Side-chain replacements in a minibinder against a CENP-V/GFA domain

The target is a CENP-V/GFA domain-containing protein from Alphaproteobacteria. The site spans loops and strands from its N-terminal part, together with a loop and helix near its C terminus.

Target sequence, possibly one domain of the protein: MYNFHGSCHCGNLKVDYKTTIAAKDAAVRACQCSFCRKHDARAISDPAGTIEITARDPALLERYRFGIGVIDFLICRKCGVYVSAYTRHDDKAFANVMVNVLDERATFPQPNPVNLDGENKADKRQRHKNNWTPAILRGD

Starting minibinder, 65 residues in three helices: MTEEERMVRAIMEARLAKAEEFLKQAQTPVSKERLERQLRAIRRFKAQGYPVDEKGRQRRILLLQ

Backbone model:
């Protein structure tokens, strides 16, 4: 297991990512939707891993939603940095993590563009369950 | 069969089964196309015996993401 750590700029939102995949082997995704392009987002996930997202001050955790509205885009209200896309389905949670905020970010490969325009809610939920990382959000 | 070979086979068979299940349920063209591409790639890897050499490891990692 590999462990990666990161945070937003001010430190309020922290991520702790455990994965079976070495950084050099990660398939980094650059989602081409308008929100992700504005953030230059570079996402990774591992369905065999775990991610813990911690908000030191929960009042500064922003859960931005748009489109279909099934994903919480986790942004720090203080410094504006986007750290993770997070979703809940039943009693389970799944997330990706932005390589952008990891301390080890320079060790990850260049991203590949991904376009999922046209996907509906049911298909999004299945993709999250299949490909995203089991997640815990602390301070929510 | 080595412990690594046993582990890779188990992981990839589980991924294959999930992809087959999800394709049956997929409702949109973009999701169907993505899952069909994924299934073709996993089935090709299976037909090769789930190789664990360096090329096989790289391919497995790509297919799990």
């Amino acid at each position: 297991m590999y462990n990666f750590h990161g945070s937003c700029h001010c430190g309020n939102l922290k991520v702790d990512y455990k994965t079976t995949i070495a950084a050099k082997d990660a398939a980094v995704r650059a989602c081409q939707c308008s929100f992700c392009r504005k953030h230059d987002a570079r996402a990774i996930s591992d369905p065999a891993g775990t991610i813990e997202i911690t908000a030191r001050d929960p009042a500064l955790l922003e859960r931005y939603r748009f489109g279909i509205g099934v994903i919480d885009f986790l942004i720090c209200r203080k410094c504006g940095v986007y750290v993770s896309a997070y979703t809940r389905h039943d009693d389970k949670a799944f997330a990706n993590v932005m390589v952008n905020v990891l301390d080890e970010r320079a060790t990850f490969p260049q991203p590949n563009p991904v376009n999922l325009d046209g996907e509906n809610k049911a298909d999004k939920r299945q993709r999250h369950k299949n490909n995203w990382t089991p997640a815990i959000l602390r301070g929510d | 069969m080595t412990e690594e070979e046993r582990m890779v086979r188990a992981i990839m068979e589980a991924r294959l089964a999930k992809a087959e299940e999800f394709l049956k349920q997929a409702q949109t063209p973009v999701s169907k196309e993505r899952l069909e591409r994924q299934l073709r790639a996993i089935r090709r890897f299976k037909a090769q015996g789930y190789p664990v050499d360096e090329k096989g490891r790289q391919r497995r990692i790509l297919l799990l993401q």

All structures and effects on binding are computational judgements from predicted complexes, not measurements. Each variant is made from, and compared with, the best design so far, called the template. Replaced residues always belong to the binder, and their contact partners to the target.

The first variant is Gln38→Val, in the second helix, where glutamine only grazes target Asn130. It is predicted to bind far worse, and no reliable pose emerges. So faint an original contact does not explain the loss, and the starting design remains the template.

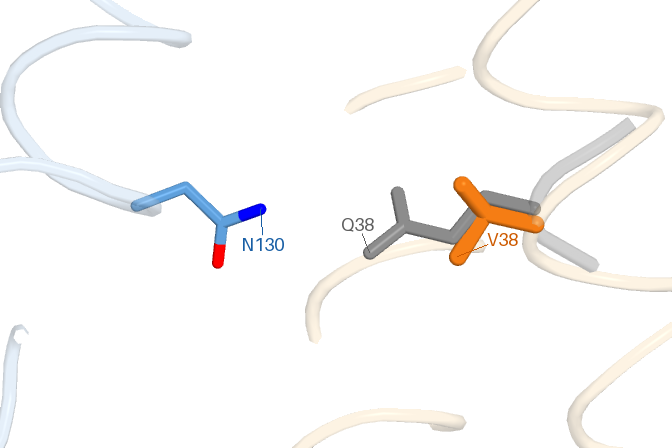
Gln38→Val laid onto the template pose near target Asn130, with the old side chain gray, the new one orange and target residues blue. Dashes in these pictures mark polar contacts in a single prediction; the description keeps to bonds found in a majority of the models.

Thr28→Ser + Arg59→Met alters the loop after the first helix and a third-helix position with no steady contact. Thr28 rests against target Glu119 and Asn120 and hydrogen-bonds to Asp123. The pair ranks higher and becomes the template. Ser28 keeps the Asp123 bonds and adds hydrogen bonds to Asn120, including its backbone, while Met59 finds no steady partner. Removing threonine's methyl may let the hydroxyl settle closer to the target loop, although neither replacement is tested alone.

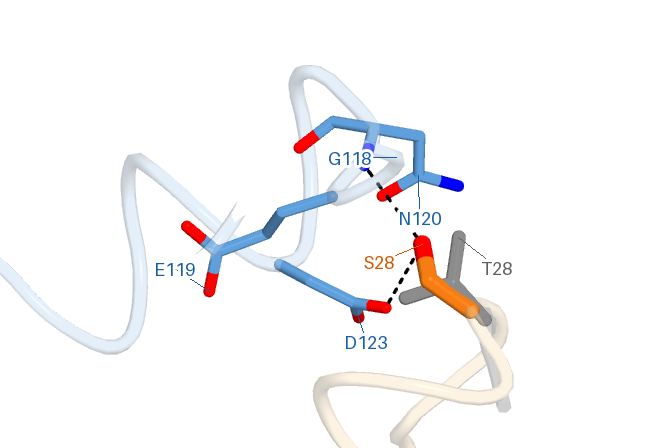
Thr28→Ser beside target Gly118, Glu119, Asn120 and Asp123.

In Gln27→Leu + Arg57→Glu, the original loop glutamine hydrogen-bonds to target Asn120 and, through its backbone, to Asp123. Arg57, in the third helix, forms a salt bridge with Asp25 while lying near the like-charged Lys24. The modelled interaction gets much weaker, leaving no dependable pose. Leucine cannot make side-chain hydrogen bonds and glutamate could repel Asp25, so either may be responsible.

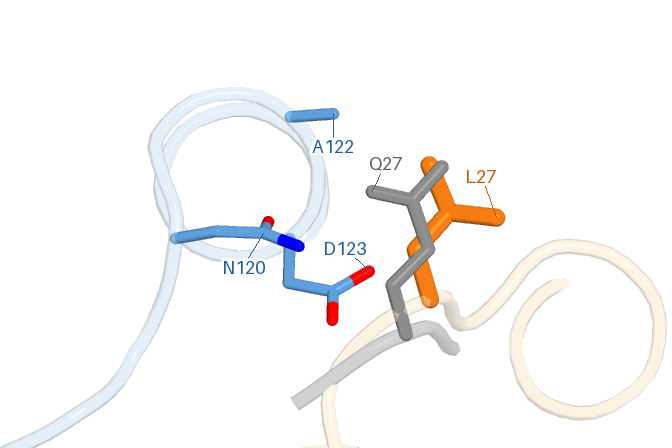
Gln27→Leu beside target Asn120, Ala122 and Asp123.

Lys55→Tyr + Gln58→Val replaces third-helix residues that make no lasting contact. The combination is predicted to boost binding and is carried forward. Tyr55 packs against and hydrogen-bonds to target Thr20, whereas Val58 has no steady partner. The pose shifts: binder Ile11 reaches target Ala48, and binder Arg15 and Lys18 engage Asn130, while Ser28 loses its contacts with Glu119 and Asn120. Tyrosine's ring and hydroxyl plausibly suit the partly polar threonine, but the gain belongs to the pair and its new pose.

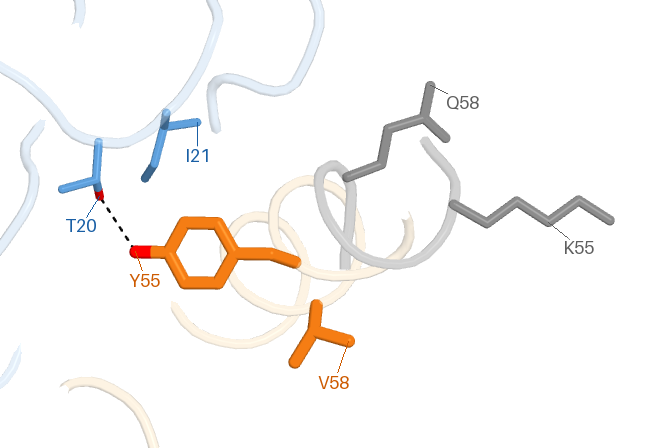
Lys55→Tyr + Gln58→Val near target Thr20 and Ile21, with the old binder laid onto the new pose.

Phe22→Tyr + Leu63→Arg involves both ends of the binder. Phe22, in the first helix, lies against target Gln126, Lys129 and Asn130. Leu63, in the third, packs against Pro47 and Asn131 and makes a backbone hydrogen bond to Arg29. This variant ranks far lower. Tyr22 retains most of the ring's packing, but Arg63 merely brushes target Ala27. A long, charged side chain probably fits poorly against the proline and near Arg29, though the tyrosine may contribute.

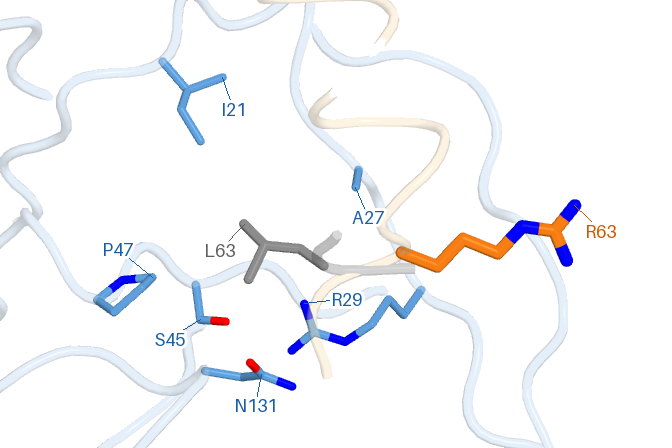
Leu63→Arg among target Ala27, Arg29, Pro47 and Asn131.

Ser28→Asn + Leu63→Arg changes the same leucine along with the serine that hydrogen-bonds to target Asp123. It is predicted to be severely damaging, and the binder has no credible placement. Arg63 is again suspect, but the larger asparagine could also disturb the loop's fit.

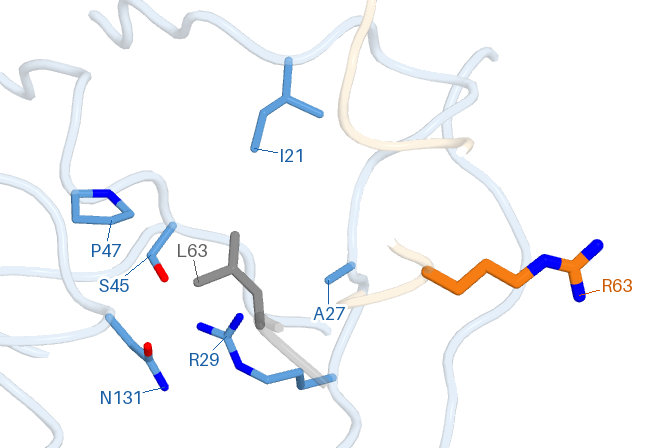
Leu63→Arg laid onto the template pose near target Arg29, Pro47 and Asn131.

Gly56→Ser + Arg57→Pro affects third-helix neighbours that, in the current pose, only skim target Asp25. The pair is predicted to diminish binding. Both new residues pack against Asp25, and Ser56 hydrogen-bonds to the backbone of target Ala22, but binder Leu63 loses its bond to Arg29. Altered backbone geometry may have displaced the rest of the helix, outweighing the local gains.

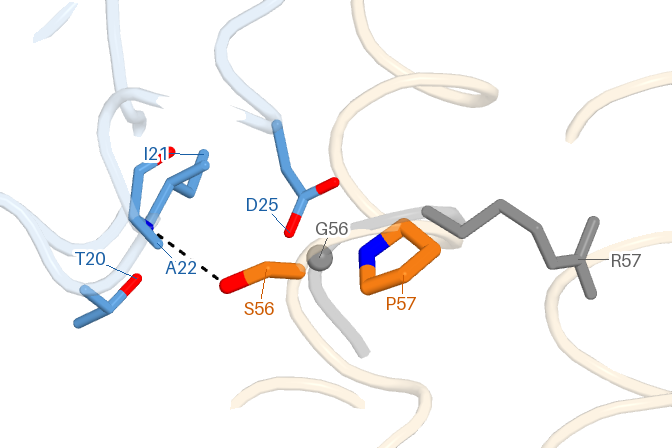
Gly56→Ser + Arg57→Pro beside target Thr20, Ile21, Ala22 and Asp25.

In Lys18→Leu + Tyr55→Asn, the first-helix lysine hydrogen-bonds to the backbone of target Lys129 and leans on Asn130, while the tyrosine holds Thr20. The variant is predicted to bind much worse. Leu18 hardly reaches Asn130, Asn55 has no steady partner, and the pose moves, parting binder Ile11 from target Ala48. Both replacements are shorter, so lost reach and hydrogen bonding are a likely cause.

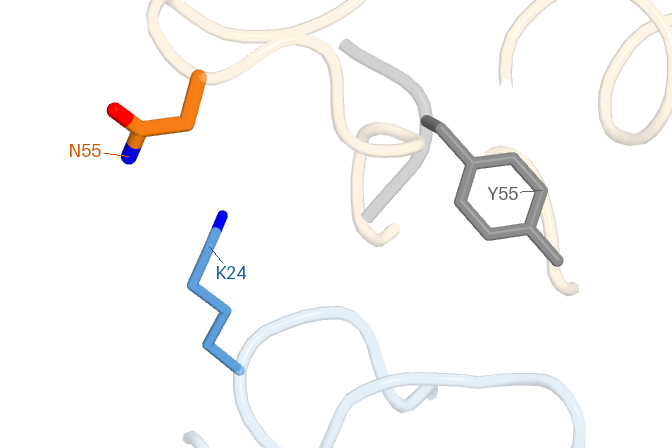
Tyr55→Asn near target Lys24, with the old binder laid onto the new pose.

Leu63→Phe changes only the leucine lying against target Pro47 and Asn131. The modelled interaction becomes far weaker. The ring keeps those partners and adds Ala27, but the backbone bond to Arg29 disappears, as do the contacts of binder Met59 with Pro47 and binder Gln38 with Asn130. Hydrophobicity alone seems insufficient here: the position probably needs leucine's size and shape for the backbone to sit close.

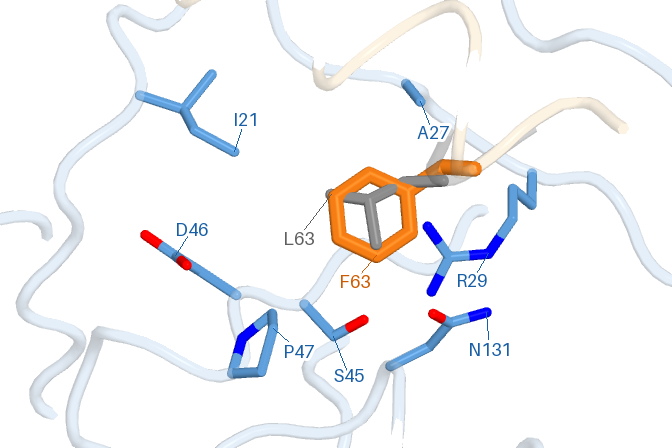
Leu63→Phe among target Ala27, Arg29, Pro47 and Asn131.

Leu62→Trp + Leu64→Phe alters the flanking leucines, of which Leu62 lightly touches target Asn131 and Leu64 packs against Ala27 and Asn112. The design ranks much lower. Trp62 reaches target Ile21, but Phe64 retains only a glancing contact with Ala27, and the pose shifts, breaking binder Tyr55's hydrogen bond to Thr20. The added bulk may prevent this helix from seating as before.

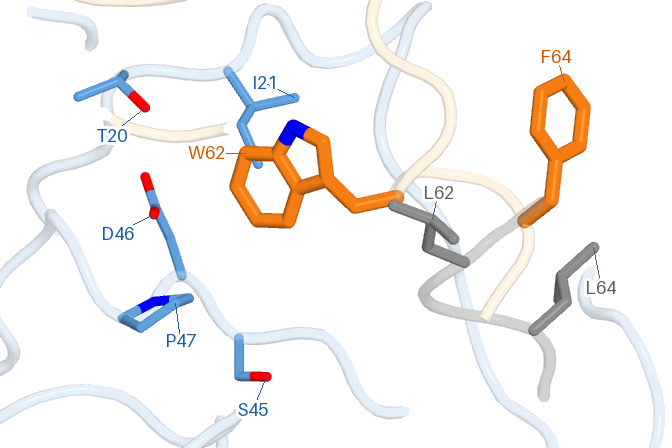
Leu62→Trp + Leu64→Phe near target Thr20, Ile21 and Pro47, with the old binder laid onto the new pose.

Gln25→Ile + Leu62→Lys exchanges a first-helix glutamine that hydrogen-bonds to target Gln126 and the leucine that skirts Asn131. Predicted binding falls sharply, with no trustworthy pose. Isoleucine cannot preserve the amide's hydrogen bond, but the lysine's share in the loss is unresolved.

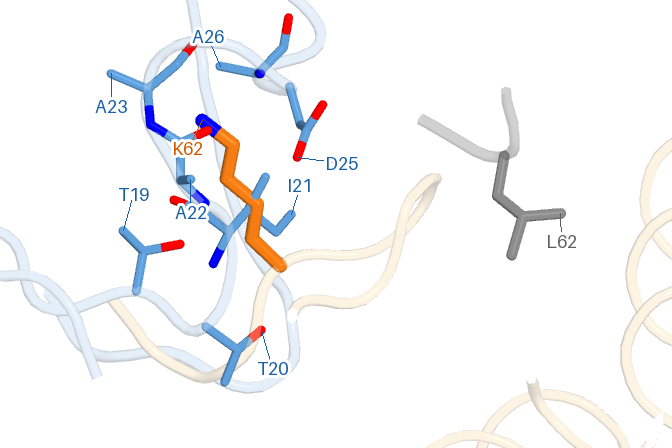
Leu62→Lys laid onto the template pose near target Thr20, Ile21 and Asp25.

In Gln38→Arg + Leu63→Lys, the original glutamine now hydrogen-bonds to target Asn130, and the leucine contacts Arg29, Pro47 and Asn131. The pair is predicted to be highly damaging and yields no convincing complex. This fits a preference for a moderately sized aliphatic residue at 63, although Arg38 may also be unsuitable.

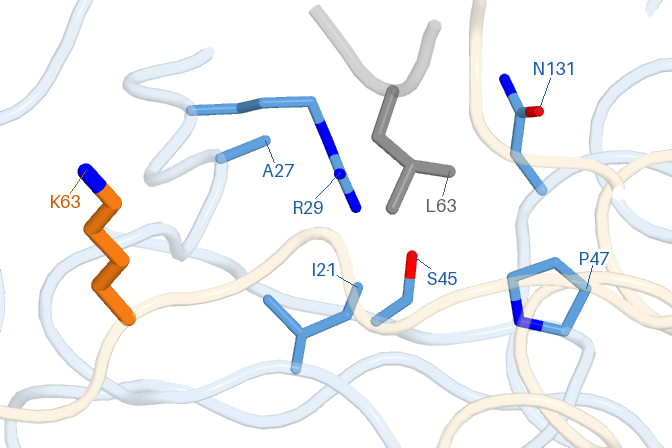
Leu63→Lys laid onto the template pose near target Arg29, Pro47 and Asn131.

Tyr55→Leu + Arg60→Leu replaces the partner of target Thr20 and a third-helix arginine that lies along Asp25 and Ala27 and hydrogen-bonds to Asn112. The variant is predicted to bind far worse. In a shifted pose, Leu55 meets Asp25 instead of Thr20, and Leu60 only packs against Asn112. These partly polar surfaces appear to favour long side chains that can both pack and hydrogen-bond.

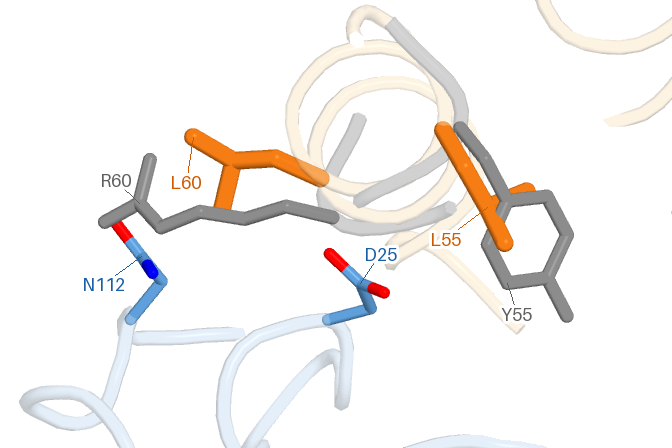
Tyr55→Leu + Arg60→Leu near target Asp25 and Asn112, with the old binder laid onto the new pose.

Arg15→Gln changes a first-helix residue that hydrogen-bonds to target Asn131 and the backbone of Asn130. The modelled interaction gets stronger, and this variant becomes the template. Gln15 packs against Pro47 instead. Binder Lys18 gains a backbone hydrogen bond to Asn130, binder Gln38 loses its bond there, and binder Phe22 moves from Lys129 and Asn130 to Asp123 and Arg127. A shorter, neutral residue may let the helix settle better, despite the hydrogen bonds given up.

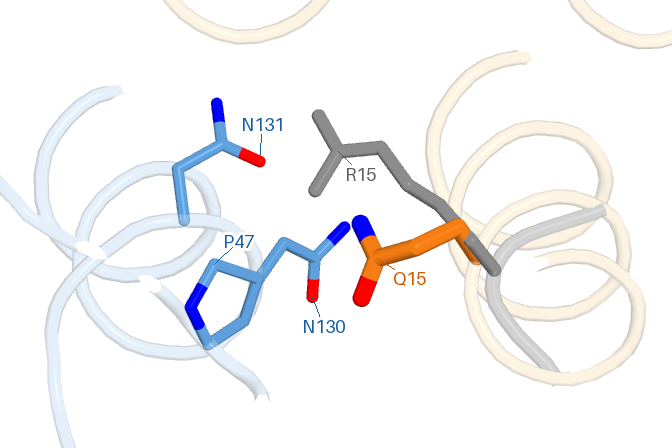
Arg15→Gln beside target Pro47, Asn130 and Asn131.

Ser31→Leu + Gln38→Tyr lies in the second helix, where Ser31 packs against and hydrogen-bonds to target Asp123, and Gln38 now just brushes Asn131. It ranks lower. Leu31 turns to Gln126, Tyr38 only grazes Asn130 and Asn131, and binder Phe22 leaves Asp123. Losing the hydroxyl that pairs with the aspartate is a plausible cause, though it is not isolated.

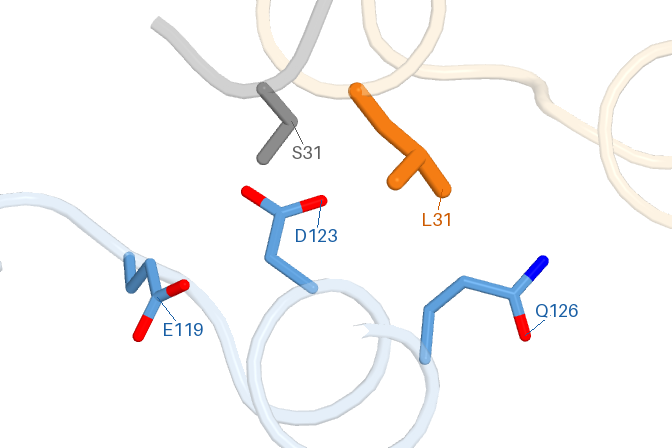
Ser31→Leu beside target Glu119, Asp123 and Gln126.

Ala26→Tyr + Gln27→Lys alters the binder loop, where alanine scarcely touches target Asp123 and glutamine hydrogen-bonds to Asn120 and Asp123. The pair is predicted to diminish binding greatly, and no reliable pose remains. Tyrosine may crowd the loop, and lysine, like leucine earlier, lacks the amide that pairs with Asn120.

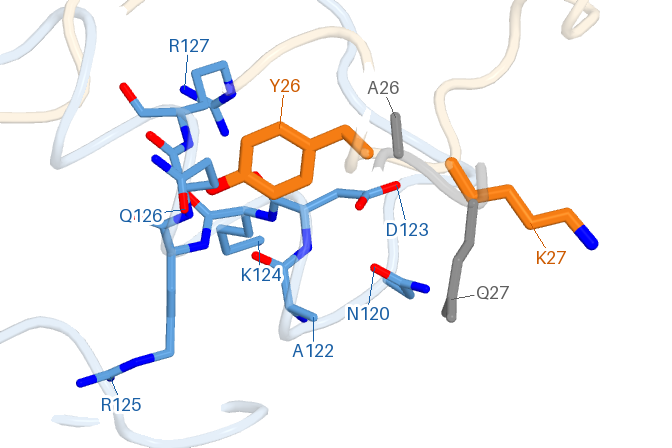
Ala26→Tyr + Gln27→Lys laid onto the template pose near target Asn120, Asp123 and Gln126.

The best design overall carries Arg15→Gln + Thr28→Ser + Lys55→Tyr + Gln58→Val + Arg59→Met. It ranks far higher than the starting design, and its interface is predicted with confidence.

Final sequence: MTEEERMVRAIMEAQLAKAEEFLKQAQSPVSKERLERQLRAIRRFKAQGYPVDEYGRVMRILLLQ

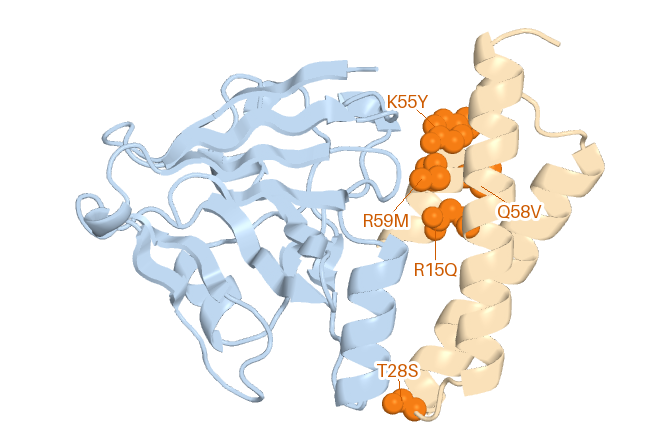
The final complex, with the target pale blue, the binder pale orange and side chains that differ from the start as orange spheres.

On this target, the predictions favour small or neutral polar groups around Asn120 and Asp123: an amide at binder position 27 and serine hydroxyls at 28 and 31. In the binder's first helix they favour glutamine over arginine at 15, against target Pro47, with Lys18 beside Asn130 and Phe22 against Asp123, Gln126 and Arg127. In the third helix they favour packing combined with hydrogen bonding, from Tyr55 to target Thr20 and from Arg60 to the Asp25–Ala27 stretch and Asn112. Aliphatic residues complete that face, with Met59 against target Ile21 and Pro47, Leu63 against Pro47 and Asn131 with its backbone bonded to Arg29, and Leu64 against Ala27 and Asn112.

The predictions disfavour aromatic or positively charged replacements at binder positions 62 to 64, the serine–proline pair at 56 and 57, and swapping the hydrogen-bonding residues just named for leucine. They also favour keeping Gln38, for reasons its contacts leave unclear. Only the preferences at 15, 38 and 63 rest on single replacements; the rest are inferred from paired changes and modelled contacts.